Substitutions in a nanobody against a DUF3037 domain-containing protein

The target is a DUF3037 domain-containing protein from Cytophagales, and the sequence used may be only one domain of it.

Target sequence: MASPFFVRIDYGQGFLVVVLGCMATGEVRWQRRFPAVLWEMLPPEDTADLLADAFFLEHPHMANDALFRARFSADLQLALESYPAQAY

Starting binder, a 121-residue nanobody: EVQLVESGGGLVQPGGSLRLSCAASGSLFNIFLMAWYRQAPGKGRELVAGIILGRKIIYADSVKGRFTISRDNAKNTLYLQMNSLRPEDTAVYYCAFLKIIPGSPETQEYWGQGTLVTVSS

Co-folded model of the target and the binder:
């Protein structure tokens, strides 16, 4: 069960960058930069849901795809949990 | 464009209360964050409270239990109710909205001009 997309979170000084790309080609399909301080105050599962909903602000036609929403949120949570707290 | 105007600042004694208002106008769709920041003299600007995606409320530890952020969608107004004020709450308070720009990795920041809160005996 391979996902057709990948999710990556890159950390910079004071920011995180959320990247959604095509697994088959590596092409970046969406990326946005967010202040990291907002997410330091929230558990990873809450953060993942909010980041996914930020994506759906721009892609409302995809908001009813429950399977995509569940996979995207889960992949975001795994990416958030993979980074050490000191990366901030 | 988004324009933000704060009001409600003033001089108050320790233990007192103030309610700040931020009237928002312009293009108010795709707003990711509505927030209050403050800046004390000689210090950096710090987040006080925020509403993410119109539903998730966050507070700085220093104000939890004393400050309440809220909004009125009909009036496009963001509020900060400040109770049990302390001298260390003295600062210029700023309203800020972060808007997601379709097709761009950047968010657009909009800031008010600020309203001064002085807590002194």
């Amino acid at each position: 069960m391979a996902s057709p997309f990948f999710v990556r979170i890159d950390y910079g000084q004071g920011f995180l960058v959320v990247v959604l790309g095509c697994m088959a080609t590596g092409e970046v399909r969406w990326q946005r930069r967010f202040p990291a301080v907002l997410w330091e105050m929230l558990p990873p599962e809450d953060t993942a849901d909010l980041l996914a909903d930020a994506f759906f602000l721009e892609h409302p036609h995809m908001a009813n795809d429950a399977l995509f929403r569940a996979r995207f949120s889960a992949d975001l949570q795994l990416a958030l949990e993979s980074y050490p707290a000191q990366a901030y | 464009e988004v324009q933000l105007v704060e009001s409600g600042g003033g001089l108050v004694q320790p233990g007192g209360s103030l309610r700040l208002s931020c009237a928002a106008s312009g293009s108010l769709f795709n707003i990711f964050l509505m927030a209050w920041y403050r800046q004390a003299p000689g210090k950096g600007r710090e987040l006080v409270a925020g509403i993410i995606l119109g539903r998730k409320i966050i507070y700085a530890d220093s104000v939890k239990g004393r400050f309440t952020i809220s909004r009125d969608n009909a009036k496009n107004t963001l509020y900060l109710q400040m109770n049990s004020l302390r001298p260390e709450d003295t600062a210029v308070y700023y309203c800020a909205f972060l808007k997601i720009i379709p097709g761009s990795p950047e968010t657009q920041e909009y800031w008010g001009q600020g309203t001064l809160v002085t807590v002194s005996s």

The site has a helical part, where hydrophobic target residues such as Leu38, Met41 and Leu50 lie near the acidic Asp46, Asp53 and Glu58, and a strand running from Gln31 to Pro35. All structures and outcomes here are computed, and none is measured in an assay. Numbering is sequential along each chain and follows no antibody scheme. Every substitution is in the binder, and each variant is built on and compared with the running best, initially the starting nanobody.

1. With Ile100Leu + Ile101Leu in CDR3, predicted binding is essentially unchanged. Leu100 rests against target Ala54 and Glu58 as isoleucine does, and Leu101 gains a backbone hydrogen bond to target Arg32. Swapping these similar hydrophobic side chains brings no clear advantage, so the starting design stays.

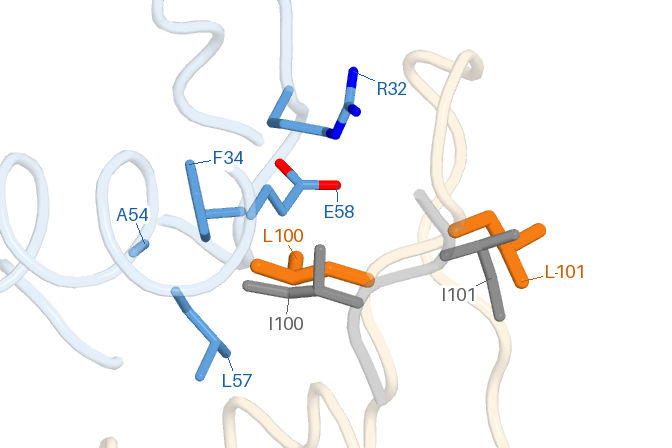
Ile100Leu + Ile101Leu near target Arg32, Ala54 and Glu58, with old side chains gray, new ones orange and target residues blue. The close-ups each come from a single predicted structure, whose polar contacts are dashed; the text follows the consensus of the predictions, so the two can differ.

2. Arg55His in CDR2 is predicted to weaken binding. Arginine forms a salt bridge with target Asp53, whereas histidine only grazes target Leu50. Being shorter and mostly uncharged, histidine is probably a poor partner for this acidic patch. The variant is dropped.

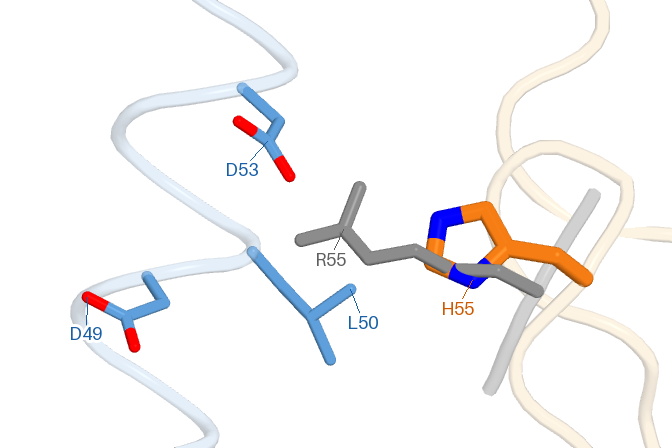
Arg55His beside target Asp49, Leu50 and Asp53.

3. Arg55Glu + Leu98Ala is predicted to be very harmful and is discarded. The complex cannot be modelled reliably, so the new contacts are unknown. Glutamate would put a negative charge near target Asp53, and alanine would shorten the CDR3 side chain that covers target Pro35. Either could account for the loss.

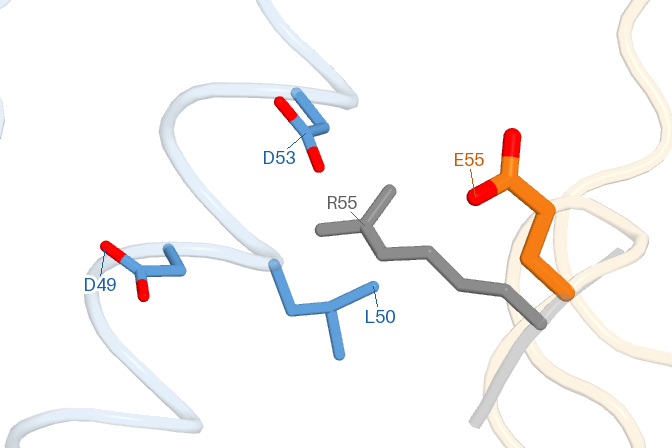
Arg55Glu with target Asp49, Leu50 and Asp53.

4. For Tyr59Arg + Pro105Asp, predicted binding is improved, making this the running best. Position 59 in CDR2 skims target Met41 with either side chain. In CDR3, Asp105 leans on target Gln31, giving up proline's backbone hydrogen bond with target Arg33, while binder Ile101 and Glu106 gain backbone hydrogen bonds to target Arg32. Removing the rigid proline may let the loop settle along the basic strand, but the two substitutions cannot be separated here.

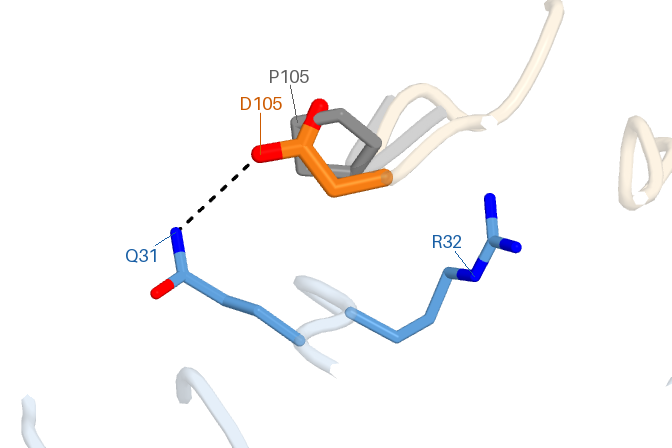
Pro105Asp next to target Gln31 and Arg32.

5. Leu98Ile + Glu106Tyr, both in CDR3, is predicted to diminish binding and is not kept. Isoleucine, which branches closer to the backbone, hardly reaches the target Pro35 that leucine covers. Tyr106 lies against target Arg33 but loses the backbone hydrogen bond that Glu106 makes to target Arg32. Either change could be responsible.

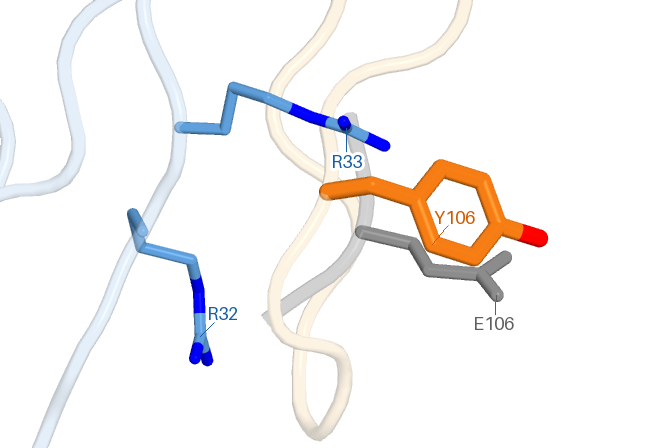
Glu106Tyr alongside target Arg32 and Arg33.

6. Leu53Ser in CDR2 has a strongly negative predicted effect and is rejected. Leucine sits against target Leu50 and Asp53, while serine keeps only the Asp53 contact. The nanobody shifts, and its Leu33 and Leu47 leave target Leu38 and Met41. Leucine's fit against the helix appears to help position the whole binder.

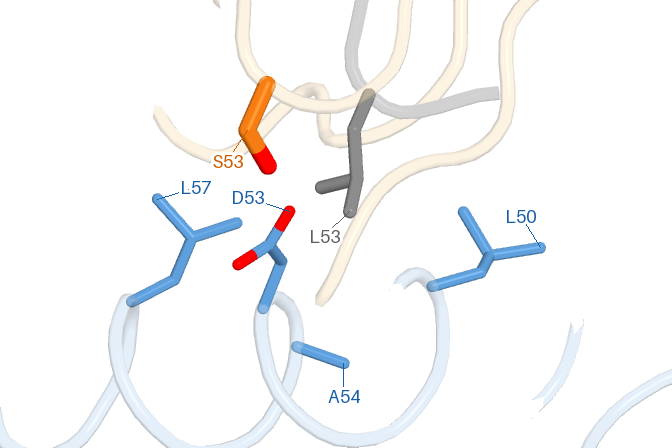
Leu53Ser among target Leu50, Asp53, Ala54 and Leu57.

7. With Pro102Ser in CDR3, predicted binding is reduced, so the running best stands. Proline only brushes target Glu58, and serine is similarly marginal near target Arg32 and Glu58. Binder Ile100 loses contact with target Leu57. Proline may support this particular version of the loop, though the contacts say little.

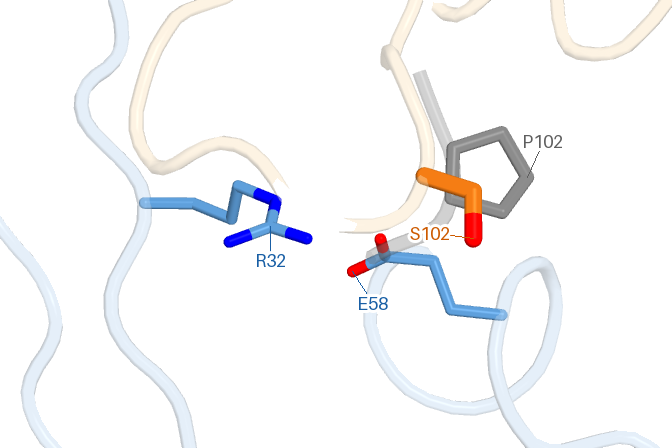
Pro102Ser near target Arg32 and Glu58.

8. Phe32Leu + Leu53Gly is predicted to be harmful and is set aside. Phe32 in CDR1 nestles among target Phe34, Trp39 and Ala54, but in a shifted pose Leu32 meets target Leu50, Asp53, Ala54 and Leu57. Gly53 has no side chain to cover target Leu50, and binder Lys56 slips off target Leu42 and Leu50. The new contacts apparently fail to make up for the original packing.

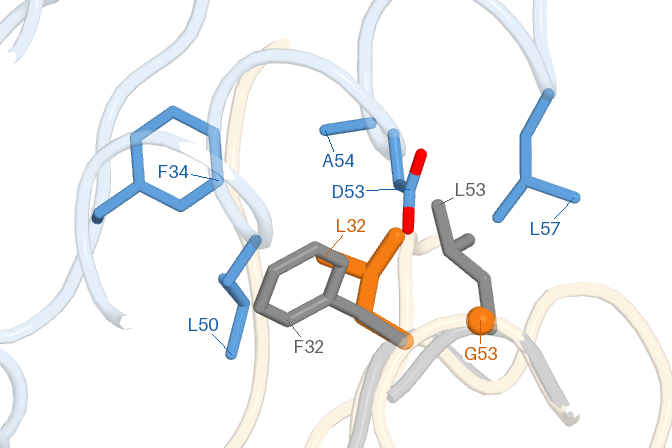
Phe32Leu + Leu53Gly with target Phe34, Leu50, Asp53, Ala54 and Leu57, the old binder laid onto the new pose.

9. Asn30Pro + Leu53Ile is predicted to weaken binding sharply and is dropped. No dependable arrangement of the complex emerges. Proline could distort CDR1 where Asn30 meets target Leu57, and isoleucine may fit target Leu50 and Asp53 less well than leucine does. Neither explanation is isolated.

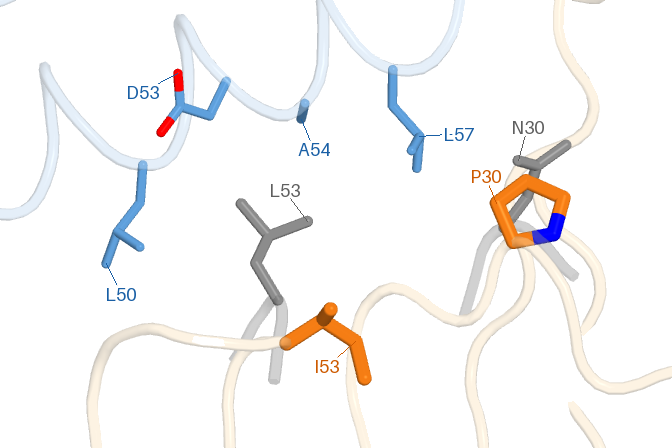
Asn30Pro + Leu53Ile near target Leu50, Asp53, Ala54 and Leu57, the variant laid onto the earlier design's pose.

10. Asn30Tyr is predicted to be harmless but no real help, and it is not adopted. Tyrosine lies against target Leu57 just as asparagine does, while binder Ile100 loses its own contact with that residue. This CDR1 position seems to have room for a ring without needing one.

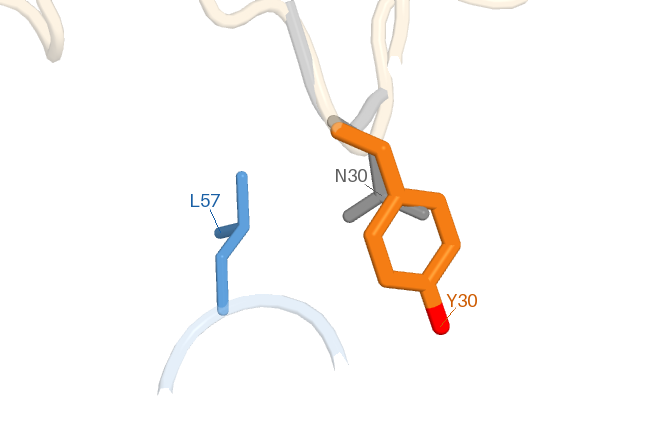
Asn30Tyr beside target Leu57.

11. After Ile101Val, predicted binding is about the same, and isoleucine stays. The hydrogen bond to target Arg32 persists. It is a backbone interaction, which may be why trimming the side chain matters so little.

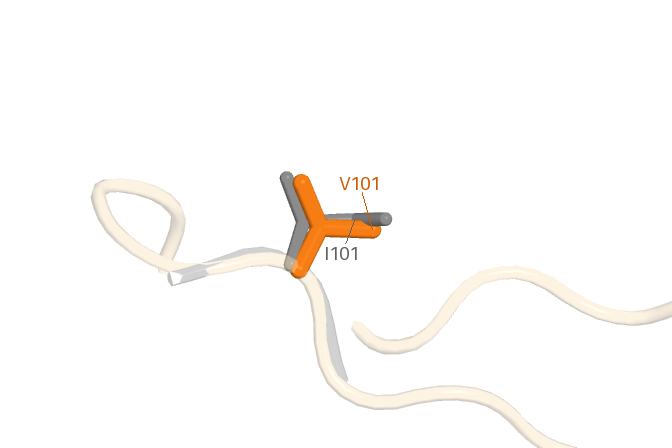
Ile101Val, with no target residue close enough to draw.

12. The predicted effect of Phe32Tyr + Arg55Trp is strongly negative, and the pair is discarded. The nanobody cannot be placed with any confidence. Tryptophan cannot form arginine's salt bridge with target Asp53, and tyrosine would bring a hydroxyl into the hydrophobic setting of target Phe34, Trp39 and Ala54. Both are plausible causes.

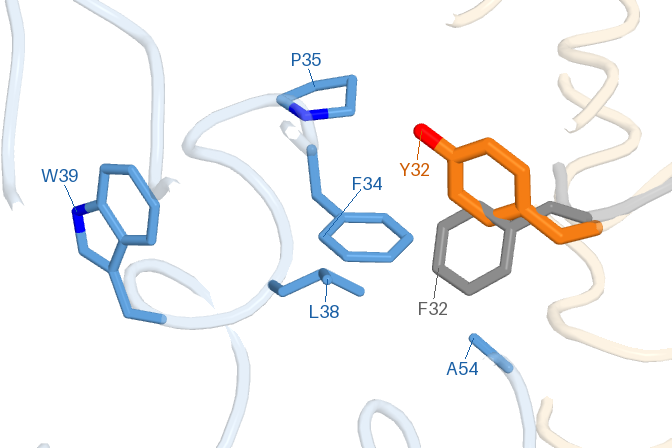
Phe32Tyr among target Phe34, Pro35, Leu38, Trp39 and Ala54.

13. Phe32Tyr + Arg59Glu is predicted to diminish binding greatly and is rejected. Tyr32 retains target Phe34 but loses target Trp39 and Ala54, suggesting that the hydroxyl fits poorly. Glu59 remains at the fringe of target Met41, although its reversed charge may be unwelcome on a largely acidic target. The separate costs are unknown.

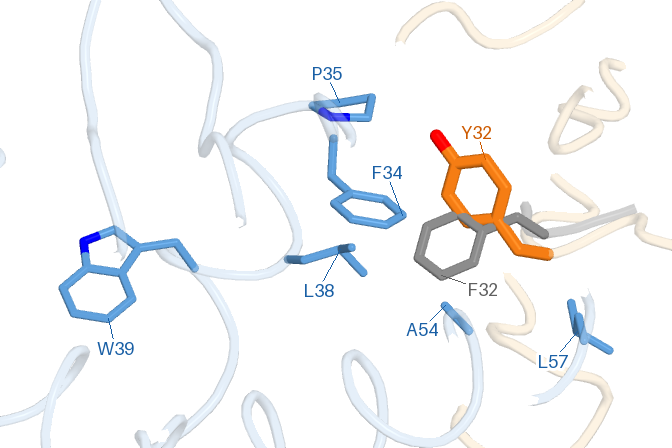
Phe32Tyr with target Phe34, Pro35, Leu38, Trp39, Ala54 and Leu57.

14. Glu106Tyr + Thr107Val is predicted to boost binding and becomes the running best. Tyr106 exchanges the backbone hydrogen bond to target Arg32 for packing against target Phe15 and Arg33, good partners for an aromatic ring. Binder Asp105 gains a salt bridge with target Arg33, while binder Ile101 loses its hydrogen bond. Thr107 skirts both target arginines, and Val107 makes no stable contact in this model. The contrast with variant 5 could reflect keeping Leu98, adding Val107, or both.

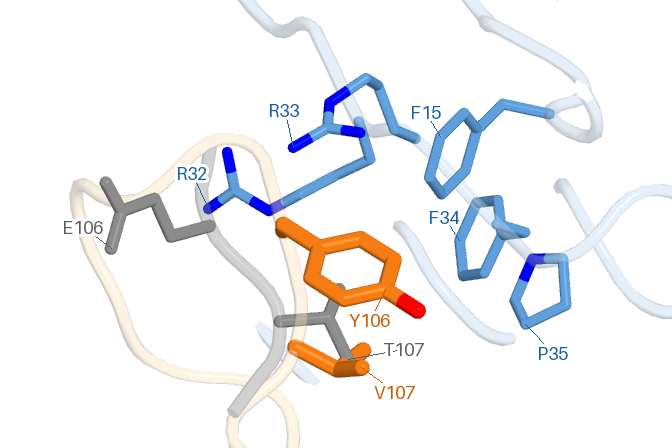
Glu106Tyr + Thr107Val along target Phe15, Arg32, Arg33, Phe34 and Pro35.

15. Pro102Ser, tried on this new background, is predicted to strengthen binding and is carried forward. Serine itself only grazes target Arg32, where proline brushes Arg32 and Glu58. However, binder Ile100 now reaches target Phe34, and binder Asp105 rests against and hydrogen bonds to target Gln31. The same substitution is unfavorable in variant 7, so the added flexibility seems useful only once positions 106 and 107 have changed.

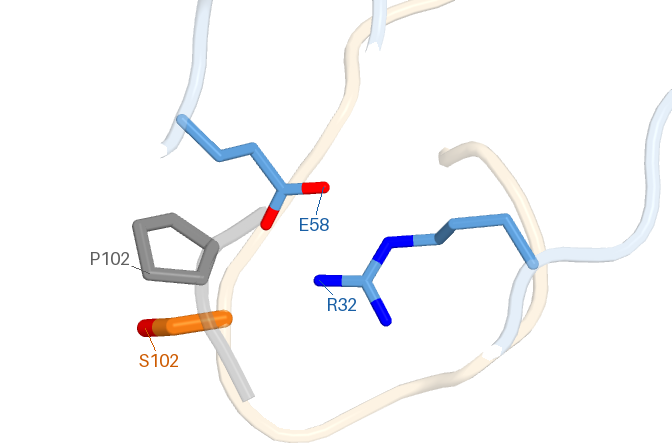
Pro102Ser in the vicinity of target Arg32 and Glu58.

16. With Ile57Thr + Leu98Ile, predicted binding is greatly reduced, and the running best holds. Position 57 in CDR2 has no lasting target contact either way. Ile98 again draws back from target Pro35, and binder Ile100, Asp105 and Tyr106 lose their packing against target Phe34, Arg33 and Phe15, respectively. This points toward position 98, though an indirect effect of Thr57 is possible.

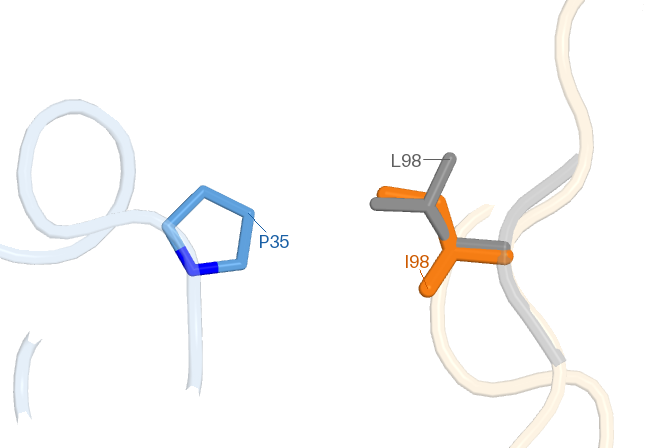
Leu98Ile next to target Pro35.

17. Arg59Tyr + Leu98Ile is predicted to be very harmful and is not kept. The restored Tyr59 stays at the edge of target Met41. Ile98 scarcely meets target Pro35, and CDR3 loses the same packing as in variant 16. That repetition suggests that leucine helps seat the loop on the strands.

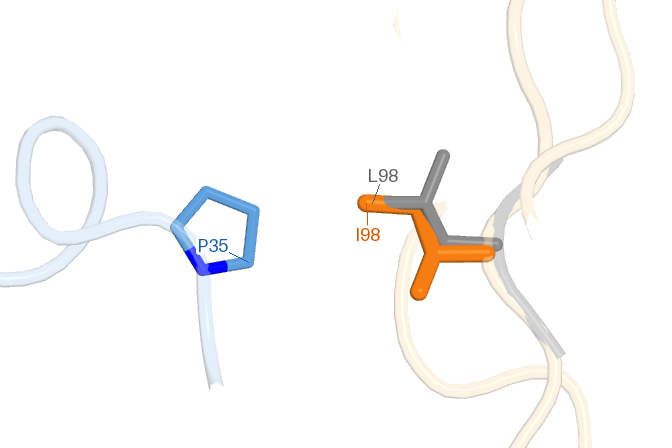
Leu98Ile and target Pro35.

18. Phe29Ser + Arg59Tyr has a negative predicted effect and is dropped. Position 29 in CDR1 has no steady target contact before or after, and position 59 still only skims target Met41, so the contacts do not explain the result. Losing a positive charge near an acidic target, or a ring that supports CDR1, might contribute.

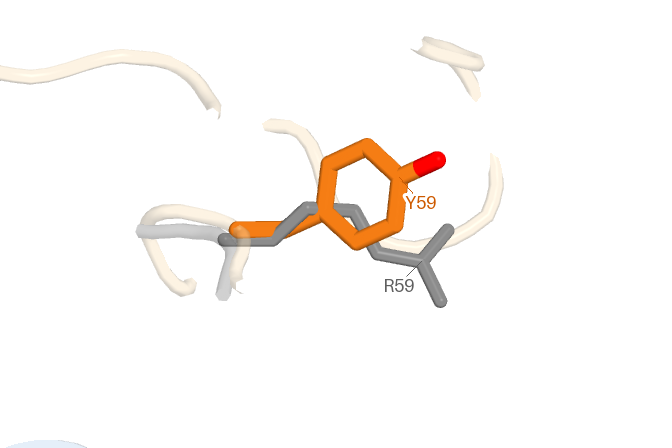
Arg59Tyr, with no target residue near enough to show.

19. Gln108Pro in CDR3 is predicted to weaken binding severely and is discarded. Neither side chain has a stable target contact, yet binder Phe32 loses target Trp39, and binder Leu33 and Ile58 lose target Leu38. Proline restricts the backbone and removes its amide hydrogen, which may reshape the loop and disturb the wider interface.

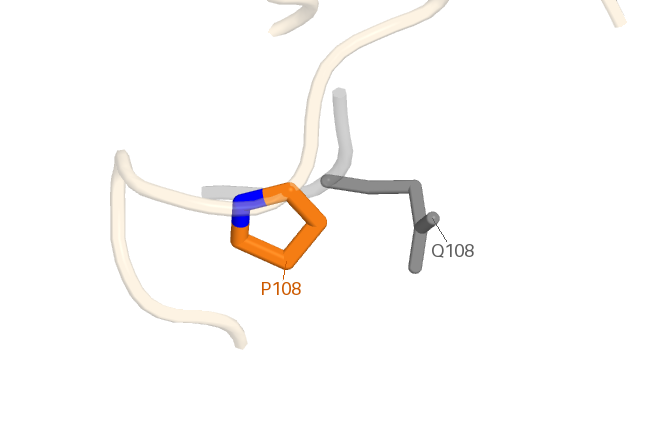
Gln108Pro, with no target residue within drawing range.

The overall best is variant 15, carrying Tyr59Arg + Pro102Ser + Pro105Asp + Glu106Tyr + Thr107Val. Its predicted binding is greatly improved over the start, and its interface is modelled with confidence.

Final sequence: EVQLVESGGGLVQPGGSLRLSCAASGSLFNIFLMAWYRQAPGKGRELVAGIILGRKIIRADSVKGRFTISRDNAKNTLYLQMNSLRPEDTAVYYCAFLKIISGSDYVQEYWGQGTLVTVSS

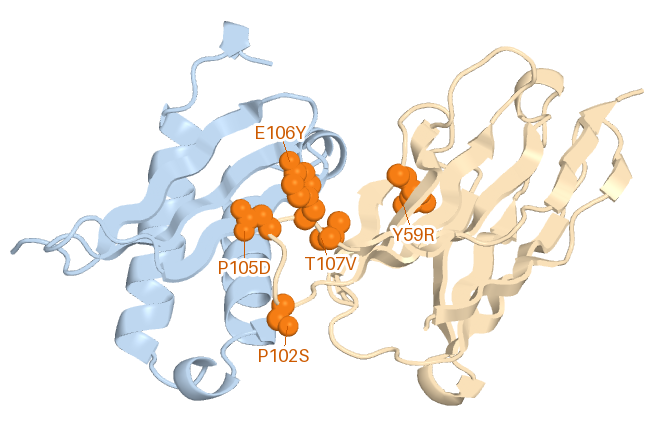
The whole final complex, with the target pale blue, the binder pale orange and side chains that differ from the start as orange spheres.

On the target's helices, the predictions favor well-fitted hydrophobic side chains with positive charges alongside. Binder Phe32 sits among target Phe34, Trp39 and Ala54, and binder Leu53 covers target Leu50. Binder Leu33, Leu47, Ile52 and Ile58, not varied here, extend the packing across target Leu38, Met41, Leu42 and Leu50. Binder Arg55 and Lys56 pair with target Asp53 and Asp46, respectively.

On the strands, the predictions favor binder Leu98 over target Pro35, an acidic Asp105 by target Gln31, Arg32 and Arg33, and an aromatic Tyr106 against target Phe15 and Arg33. In the final model, binder Ile100 and Val107 also meet target Phe34. Binder Arg59, Asp105, Tyr106 and Val107 arrived in pairs, so their individual worth is uncertain, and Ser102 is favored only in the remodelled loop. Binder positions 30, 100 and 101 show some tolerance.

The predictions argue against removing the binder's positive charge at 55, shrinking Leu53 or placing proline at 108. Every variant that replaces Phe32 or Leu98 also fares worse, though always with a second substitution present, so even tyrosine at 32 and isoleucine at 98 are best avoided.